Fitting a nanobody to a viral DNA mismatch repair protein

A binder at this site has to cover greasy side chains without stranding the polar groups beside them. Leucine and isoleucine share a helix with lysine and aspartate, and nearby loops offer backbone atoms that pay a price if they lose water and gain no hydrogen bond. The target is a DNA mismatch repair protein, or possibly one domain of it, from an unclassified Caudoviricetes virus, and the binder is a nanobody of 118 residues.

Target sequence: MDIRSKVFETVENAVNNDKRYNEYFIIVRGDGFYYVVGKDAITLRLILDLNSCKDMVSFASDKLDEILSKIIRNGFRVAIIPIK

Starting nanobody: QVQLVESGGGLVQAGGSLRLSCAASGSVSRINVVGWYRQAPGKERELVAAIHISLGTTYYADSVKGRFTISRDNAKNTVYLQMNSLKPEDTAVYYCAARLSFSRDYYWGQGTQVTVSS

Backbone model:
């Protein structure tokens, strides 16, 4: 299963198993990278002013603090969950 | 709770223009992002354009870049989609959707039909 499919499944499983995730912006932790998918990815692209039309955003681990602070300032609670 | 009402759809000749409006009511102060989506018959709903209400940053699908412009009037709680140089492949039902702060939920309008004839 490719990385995009693993990330989407990770988020879907989390939300299905614990409805509290419905209140969270979800970041998935992988090996050396973090991932955001779906409607969270669209929101993040707007926060970061990115031009891509993709429904997954990835960023290197050293960008987490910067990106996390921007998401929190936008009024979101964040959950970071490990990839499957 | 948020309610969204789309307007401005219709029939237009190829090369023409339309302006869609999305008027929001209810808990409008919580709206973080508004997007325009479209769904053609037999196809999945796709994001066309989105705008961050506070920041004013925008996002466009590649298929509409340079032809469509999303904008906001925060005093009127309304988001617009200016559609220029319309093509038959832009024919779809157009929906606005709002994402609220502190939620993953989207609120959707009922949609407005856009038909572009050749």
């Amino acid at each position: 299963m490719d990385i995009r499919s693993k990330v989407f499944e990770t988020v879907e499983n989390a939300v299905n198993n614990d409805k509290r995730y419905n209140e969270y912006f979800i970041i998935v932790r992988g090996d050396g990278f973090y991932y955001v998918v779906g409607k969270d990815a669209i929101t993040l692209r707007l926060i970061l002013d990115l031009n891509s039309c993709k429904d997954m955003v990835s960023f290197a681990s050293d960008k987490l603090d910067e990106i996390l602070s921007k998401i929190i300032r936008n009024g979101f609670r964040v959950a970071i969950i490990p990839i499957k | 709770q948020v309610q969204l009402v789309e307007s401005g759809g219709g029939l237009v000749q190829a090369g023409g223009s339309l302006r869609l409006s999305c008027a929001a009511s209810g808990s409008v102060s919580r709206i973080n992002v508004v997007g325009w989506y479209r769904q053609a018959p037999g196809k999945e709903r796709e994001l066309v354009a989105a705008i961050h209400i506070s920041l004013g940053t925008t996002y466009y699908a590649d298929s509409v870049k340079g032809r469509f412009t999303i904008s906001r009037d925060n005093a009127k709680n309304t988001v617009y989609l200016q559609m220029n140089s319309l093509k038959p492949e832009d024919t779809a039902v157009y929906y606005c959707a709002a994402r609220l702060s502190f939620s993953r939920d989207y609120y959707w309008g009922q949609g407005t039909q856009v038909t572009v004839s050749s």

Nothing here has been tested at the bench: the structures and all effects on binding are computed. Residues are numbered sequentially along each chain, without an antibody numbering scheme. Mutations are always in the nanobody, and each design is compared with the parent sequence, meaning the best one so far.

Design 1. Y59W enlarges an aromatic residue in CDR2. The tyrosine lies against target R45 and C53 and hydrogen bonds to the C53 backbone. Predicted binding is about the same, so the parent stays. Tryptophan covers the same residues without the hydrogen bond, which suggests that this bond contributes little.

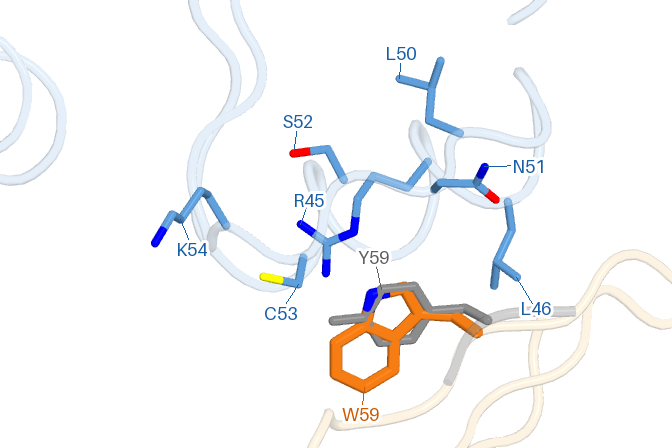
Y59W near target R45 and C53, with the old side chain in gray, the new one in orange and target residues in blue. These views use one predicted model apiece and draw its polar contacts as dashes; the text goes by what most predictions agree on, which may be fewer bonds.

Design 2. F102L changes a CDR3 residue that rests on target G75 and shares a backbone hydrogen bond with it. The ranking hardly moves, and the mutation is left behind. Leucine leans on target R77 instead, while nanobody N32 gains a bond to the backbone of target N74. The new contacts may offset the lost ones.

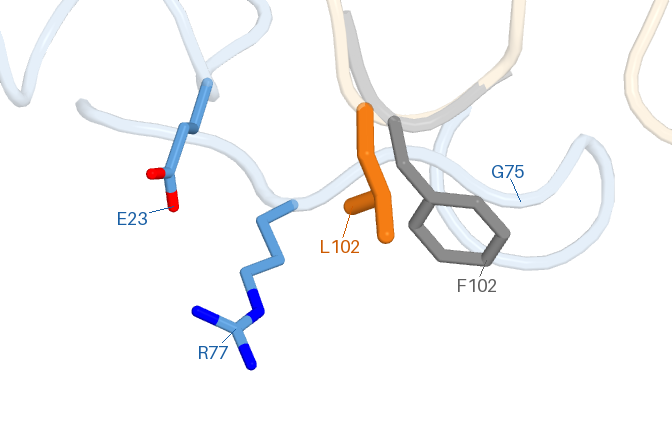
F102L with target E23, G75 and R77.

Design 3. T57V swaps a hydroxyl for a methyl in CDR2, where threonine hydrogen bonds to the backbone of target L46 and sits against D49. This design ranks lower and is dropped. Valine touches both target residues but lacks the bond. Since the two side chains are nearly the same shape, the missing hydroxyl is the likely cause.

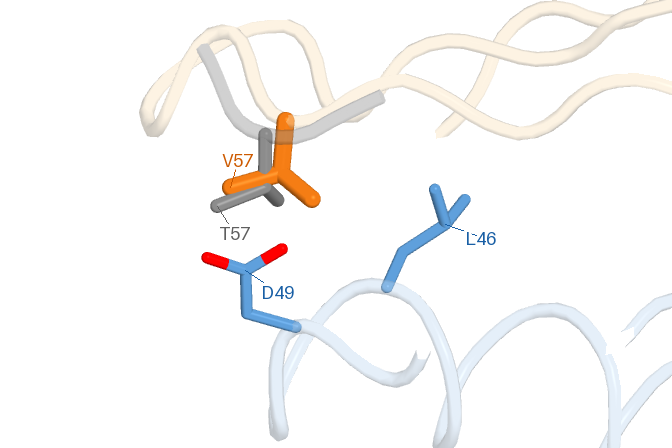
T57V beside target L46 and D49.

Design 4. I51V shortens a CDR2 side chain that only grazes target L46. Predicted binding is essentially unchanged, and the parent keeps its isoleucine. Valine is just as peripheral, so there seems to be little interface here for a small trim to disturb.

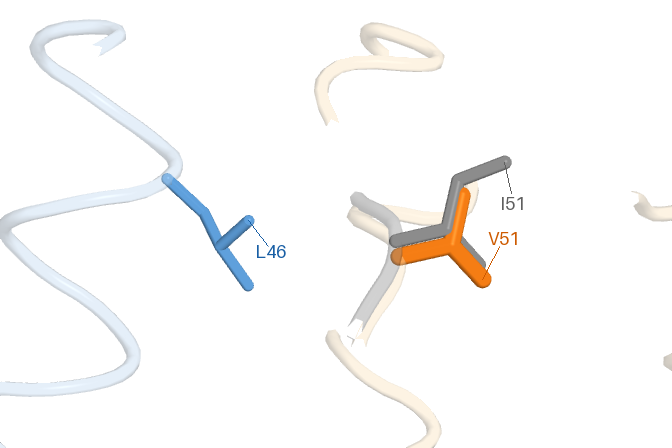
I51V and target L46.

Design 5. I51F/F102W/D105E enlarges three residues. I51 brushes target L46, F102 bonds to and rests on target G75, and D105 in CDR3 just reaches target K39. The combination ranks lower and is set aside. F51 remains marginal, E105 has no steady partner, and W102 keeps its hold on G75 with an added hydrogen bond. Nanobody N32 also bonds to the target N74 backbone. These contacts do not explain the decline, and no single mutation can be blamed.

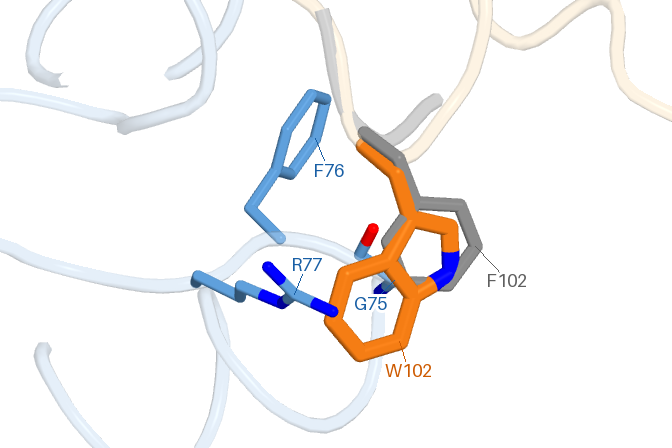
F102W among target G75, F76 and R77.

Design 6. N32D/I51Y/T58P alters CDR1 and CDR2 together. N32 lies against target F76, while I51 and T58 skim target L46. Predicted binding is much weaker, and the parent stands. The model cannot place this nanobody reliably, so there are no new contacts to read. A charge beside a phenyl ring, a bulky tyrosine or a backbone-restricting proline could each be responsible.

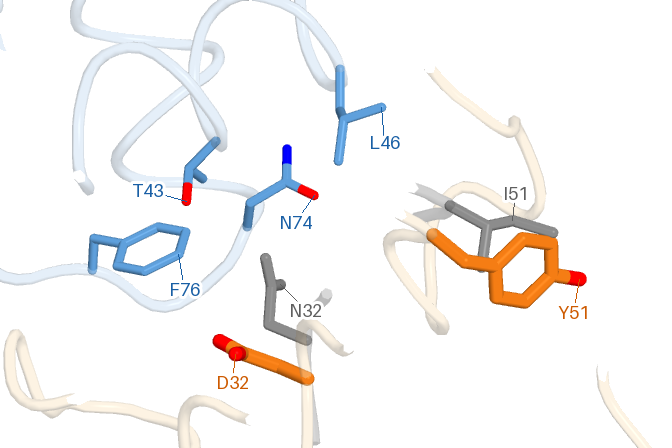
N32D and I51Y with target T43, L46, N74 and F76.

Design 7. R99H replaces a well-connected CDR3 arginine, which forms a salt bridge with target D40, hydrogen bonds to T43 and the K39 backbone, and lies against F76. The design ranks about level with the parent and is not adopted. Histidine gives up D40 and K39, but still bonds to T43 and nestles against T43 and F76. Those surviving contacts may matter more at this position than the salt bridge.

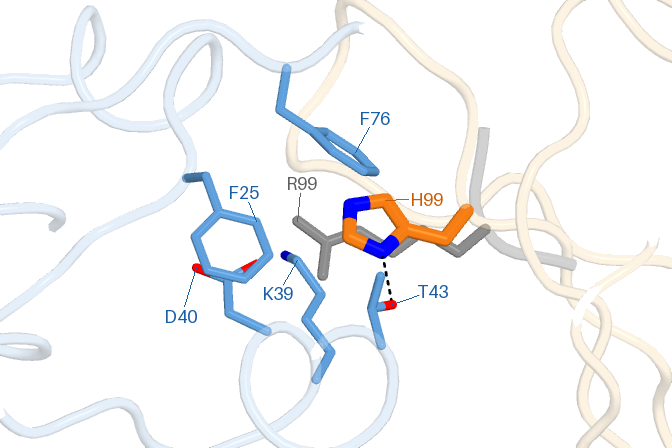
R99H with target K39, D40, T43 and F76.

Design 8. F102N puts a small amide in place of the ring that rests on target G75, at the residue whose backbone bonds to that glycine. Predicted binding is stronger, and this becomes the parent sequence. In this model, asparagine loses the G75 contacts and only brushes target E23, so the contacts do not account for the gain.

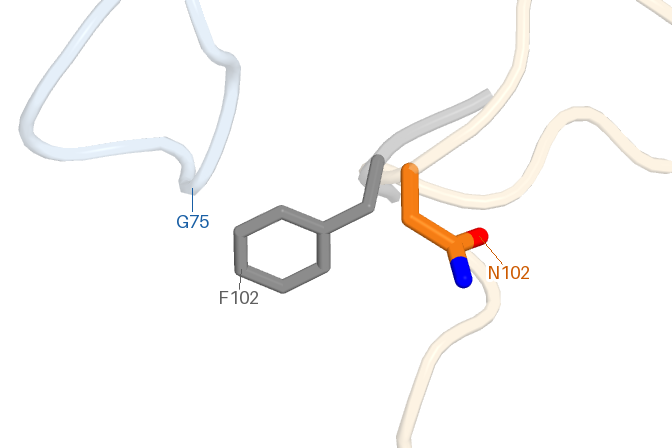
F102N next to target G75.

Design 9. V33P changes the CDR1 valine that sits on target T43 and L46, along the helix. It ranks far lower, and valine stays. Proline touches the same residues, but its nanobody neighbor N32 loses contact with target F76. Proline restricts the backbone and has no amide hydrogen, so it may bend CDR1 out of a useful shape.

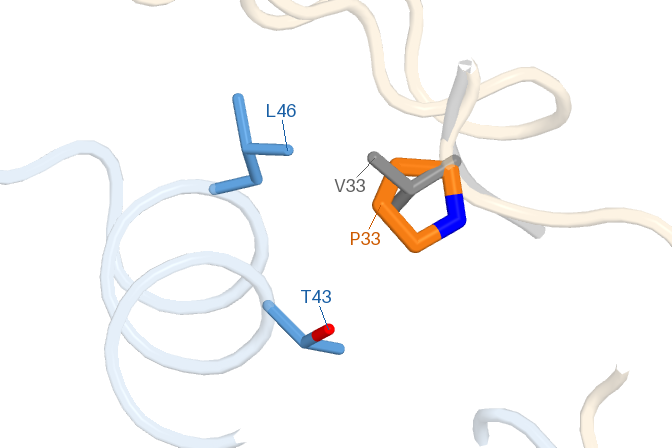
V33P against target T43 and L46.

Design 10. R104L removes a charge from CDR3. The arginine lies along target N22, Y24 and I26, forms a salt bridge with D40 and hydrogen bonds to the Y24 backbone, while its own backbone bonds to N22 and K39. Predicted binding weakens sharply, and the mutation is discarded. No dependable model of the complex emerges. Leucine has neither the reach nor the polar tip of arginine, and this lone substitution suggests that R104 is an anchor.

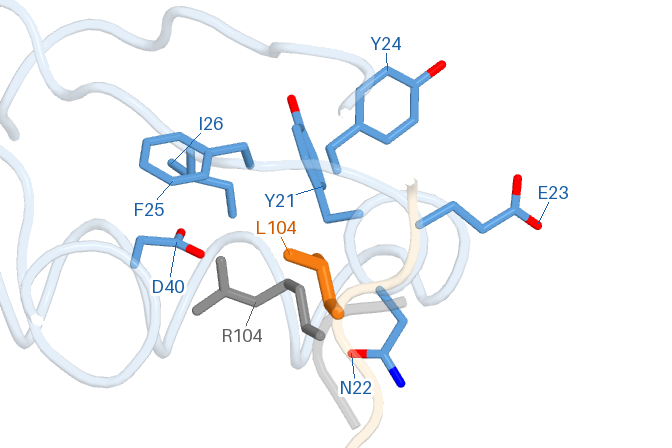
R104L laid onto the parent's pose, with target N22, Y24, I26 and D40.

Design 11. Y59G removes the CDR2 side chain that covers target C53 and bonds to its backbone. The design ranks higher and takes over as parent, carrying F102N along. Glycine only skims target L46, N51, S52 and C53, but the nanobody's framework residue L47 now meets C53, and N102 bonds to the backbone of target R77. Removing the ring may let the target loop settle closer, which would fit the lack of benefit from tryptophan.

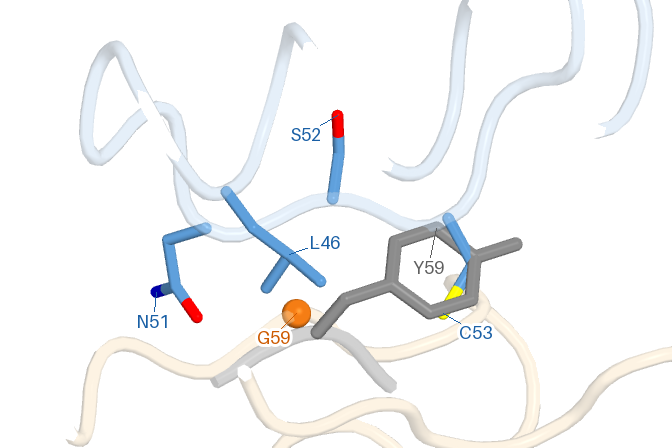
Y59G with target L46, N51, S52 and C53.

Design 12. N32G/R104I/Y106R reaches into CDR1 and CDR3. N32 bonds to target N74 and touches F76, R104 holds target N22, I26, K39 and D40, and Y106 lies against target K39. The result ranks well below the parent, which is retained. G32 has no steady contact, and I104 touches N22 and K39 without the salt bridge or hydrogen bonds. R106 and nanobody R99 both lie against the positively charged K39. Losing R104 could be enough, given design 10, though the other mutations may contribute.

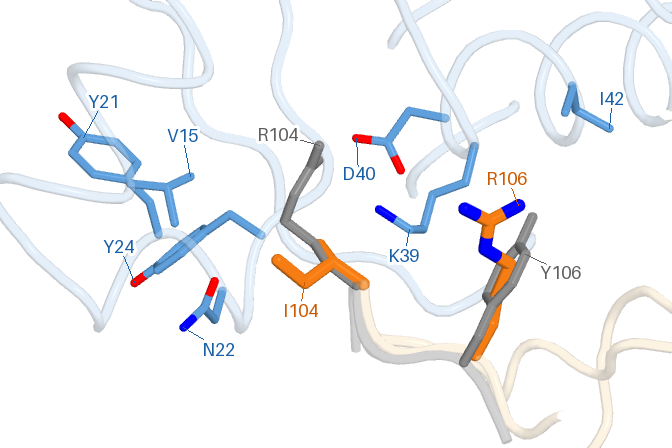
R104I and Y106R near target N22, K39 and D40.

Design 13. A50L/T57Y/R99T enlarges two CDR2 residues and shortens one in CDR3. A50 lightly touches target I42, L46 and C53, T57 bonds to the target L46 backbone beside D49, and R99 engages target K39, D40, T43 and F76. Predicted binding is far weaker, so none is kept. The nanobody has no trustworthy placement. Crowding in CDR2 or a side chain too short at 99 is plausible, but the effects cannot be separated.

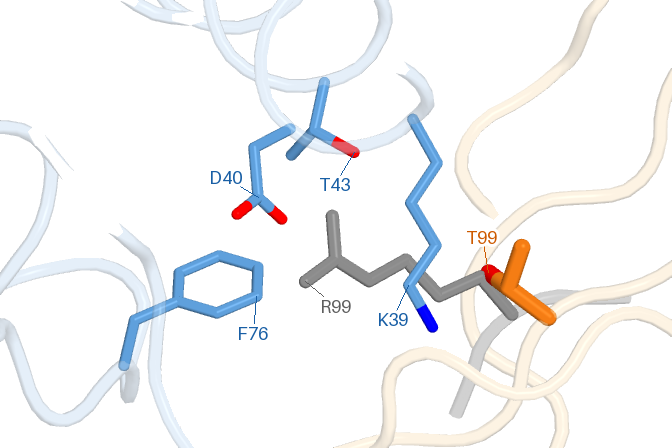
R99T with target K39, D40, T43 and F76.

Design 14. D105L makes an acidic CDR3 residue hydrophobic. In the current parent, the aspartate hydrogen bonds to target N22. There is no appreciable change in rank, and the parent carries on. Leucine makes only glancing contact with N22, so that bond appears dispensable, perhaps because water can take its place.

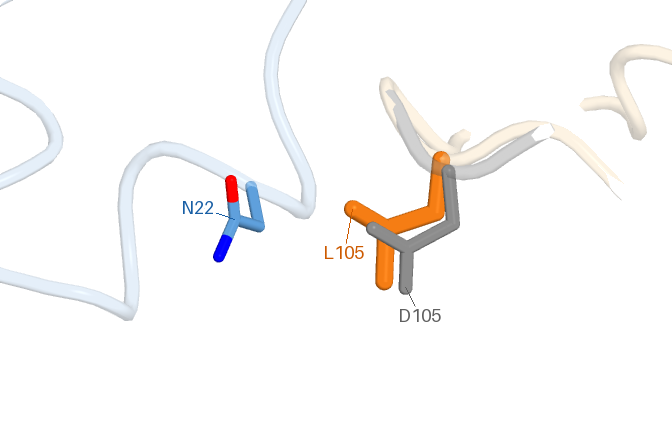
D105L beside target N22.

Design 15. I51P/R104T/Y106I changes a residue that grazes target L46, the arginine that bridges to target D40 and holds N22, and the tyrosine on target K39. This design ranks much lower and goes no further. The model finds no convincing way to seat it. Threonine is probably too short to do the work of R104, although proline could also distort CDR2 and the role of I106 is unknown.

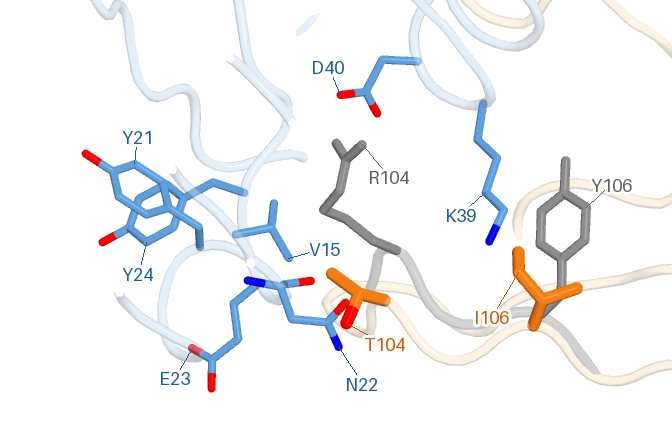
R104T and Y106I laid onto the parent's pose, with target N22, Y24, K39 and D40.

Design 16. T57R/T58W/G59K places three large residues in a row in CDR2. T57 bonds to the target L46 backbone and touches D49, while T58 and G59 skim target L46, N51 and S52. Predicted binding falls steeply, leaving the parent in place. The new contacts look attractive: R57 bonds to the backbones of target L46 and I47, and K59 forms a salt bridge with target D49 and bonds to the L50 backbone. But W58 adds little, and framework K65 loses its bond to the target N51 backbone. The combined bulk may displace that target loop.

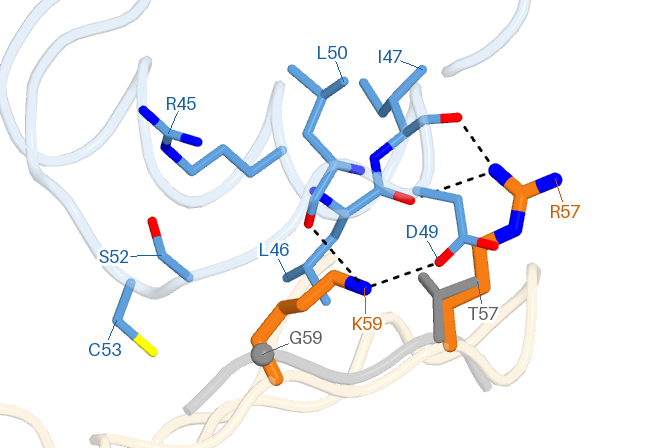
G59K and T57R with target L46, I47, D49 and L50.

Design 17. H52L/L55I/G59Y changes three CDR2 residues, restoring the original tyrosine at 59. H52 touches target L46 and bonds to N74, L55 brushes target L46, I47 and N74, and G59 skims the target loop around C53. The design ranks far lower and is not carried forward. L52 meets target L46 and I47 but cannot bond to N74, and I55 stays marginal. Nanobody S54 picks up N74, and N32 shifts its bond to that residue's backbone. Y59 covers target S52 and C53, while framework L47 and K65 lose their contacts with this loop. Undoing Y59G probably costs something, and losing the polar group at 52 may add to it.

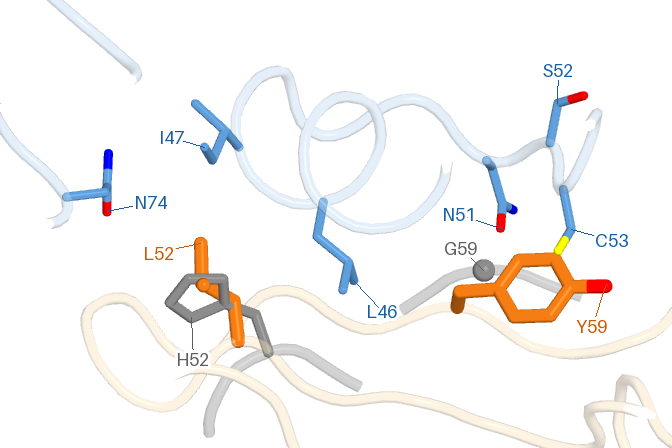
H52L and G59Y with target L46, I47, S52, C53 and N74.

Design 18. H52N/N102F/Y106Q introduces two amides and restores the original phenylalanine at 102. H52 contacts target L46 and bonds to N74, N102 now bonds to the backbones of target G75 and R77, and Y106 lies on target K39. Predicted binding is stronger, making this the new parent. N52 keeps the L46 contact and the N74 bond. F102 pairs backbones with G75 and spreads across G75, F76 and R77, while Q106 hardly reaches K39. Nanobody R99 now lies against K39, and N32 gains a bond to the N74 backbone. No mutation can take sole credit, but the reversal of design 8 suggests that the preference at 102 may depend on its surroundings.

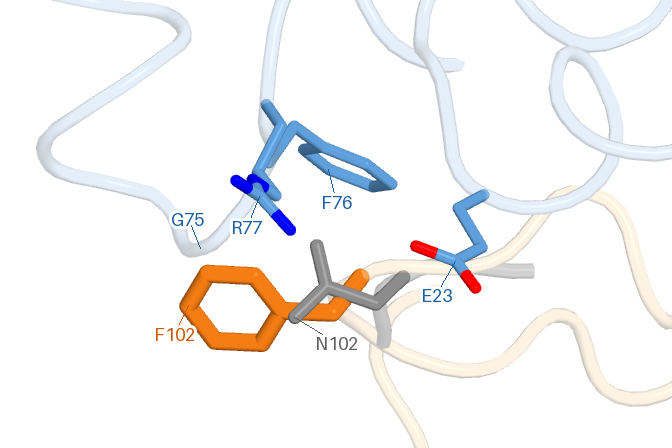
N102F with target E23, G75, F76 and R77.

Design 18 is the best overall, with much stronger predicted binding than the start and a confidently modelled interface. Because position 102 has returned to phenylalanine, its net mutations are H52N/Y59G/Y106Q.

Final nanobody: QVQLVESGGGLVQAGGSLRLSCAASGSVSRINVVGWYRQAPGKERELVAAINISLGTTGYADSVKGRFTISRDNAKNTVYLQMNSLKPEDTAVYYCAARLSFSRDQYWGQGTQVTVSS

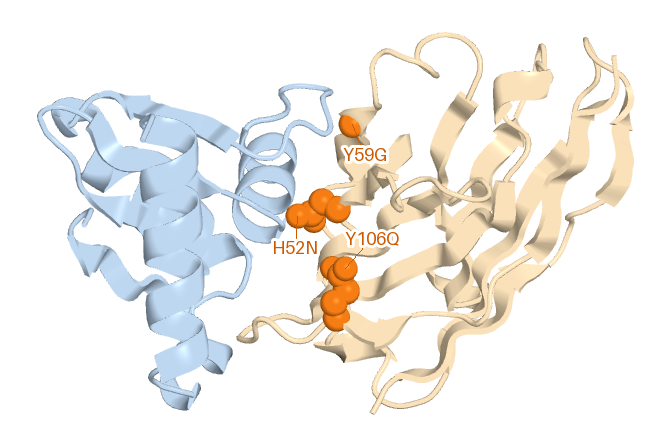
The whole final complex, with the target in pale blue, the nanobody in pale orange and side chains that differ from the start as orange spheres.

For this target, the predictions favor a long, positively charged side chain at nanobody position 104, where arginine pairs with target D40 and runs along V15, N22 and I26. Position 99 suits a residue that can bond to target T43 and lie against F76, and either arginine or histidine serves. Along the same helix, the predictions favor valine at 33, over target T43 and L46, and a small hydrogen-bond donor at 57, where threonine reaches the L46 backbone.

Around target N74, the best model places the nanobody's polar N32, N52 and S54, with F102 covering the adjoining stretch from G75 to R77. Position 102 accepts several kinds of side chain, however, and 105 tolerates leucine. The target loop from N51 to C53 appears to want room: with glycine at 59, framework L47 touches C53, and the final model also has Y60 and K65 bonding to the loop's backbone.

The predictions argue against replacing R104 with a short, uncharged residue, removing the hydroxyl at 57 or putting proline at 33. They also discourage filling positions 57 to 59 with large side chains, even when doing so creates a new salt bridge.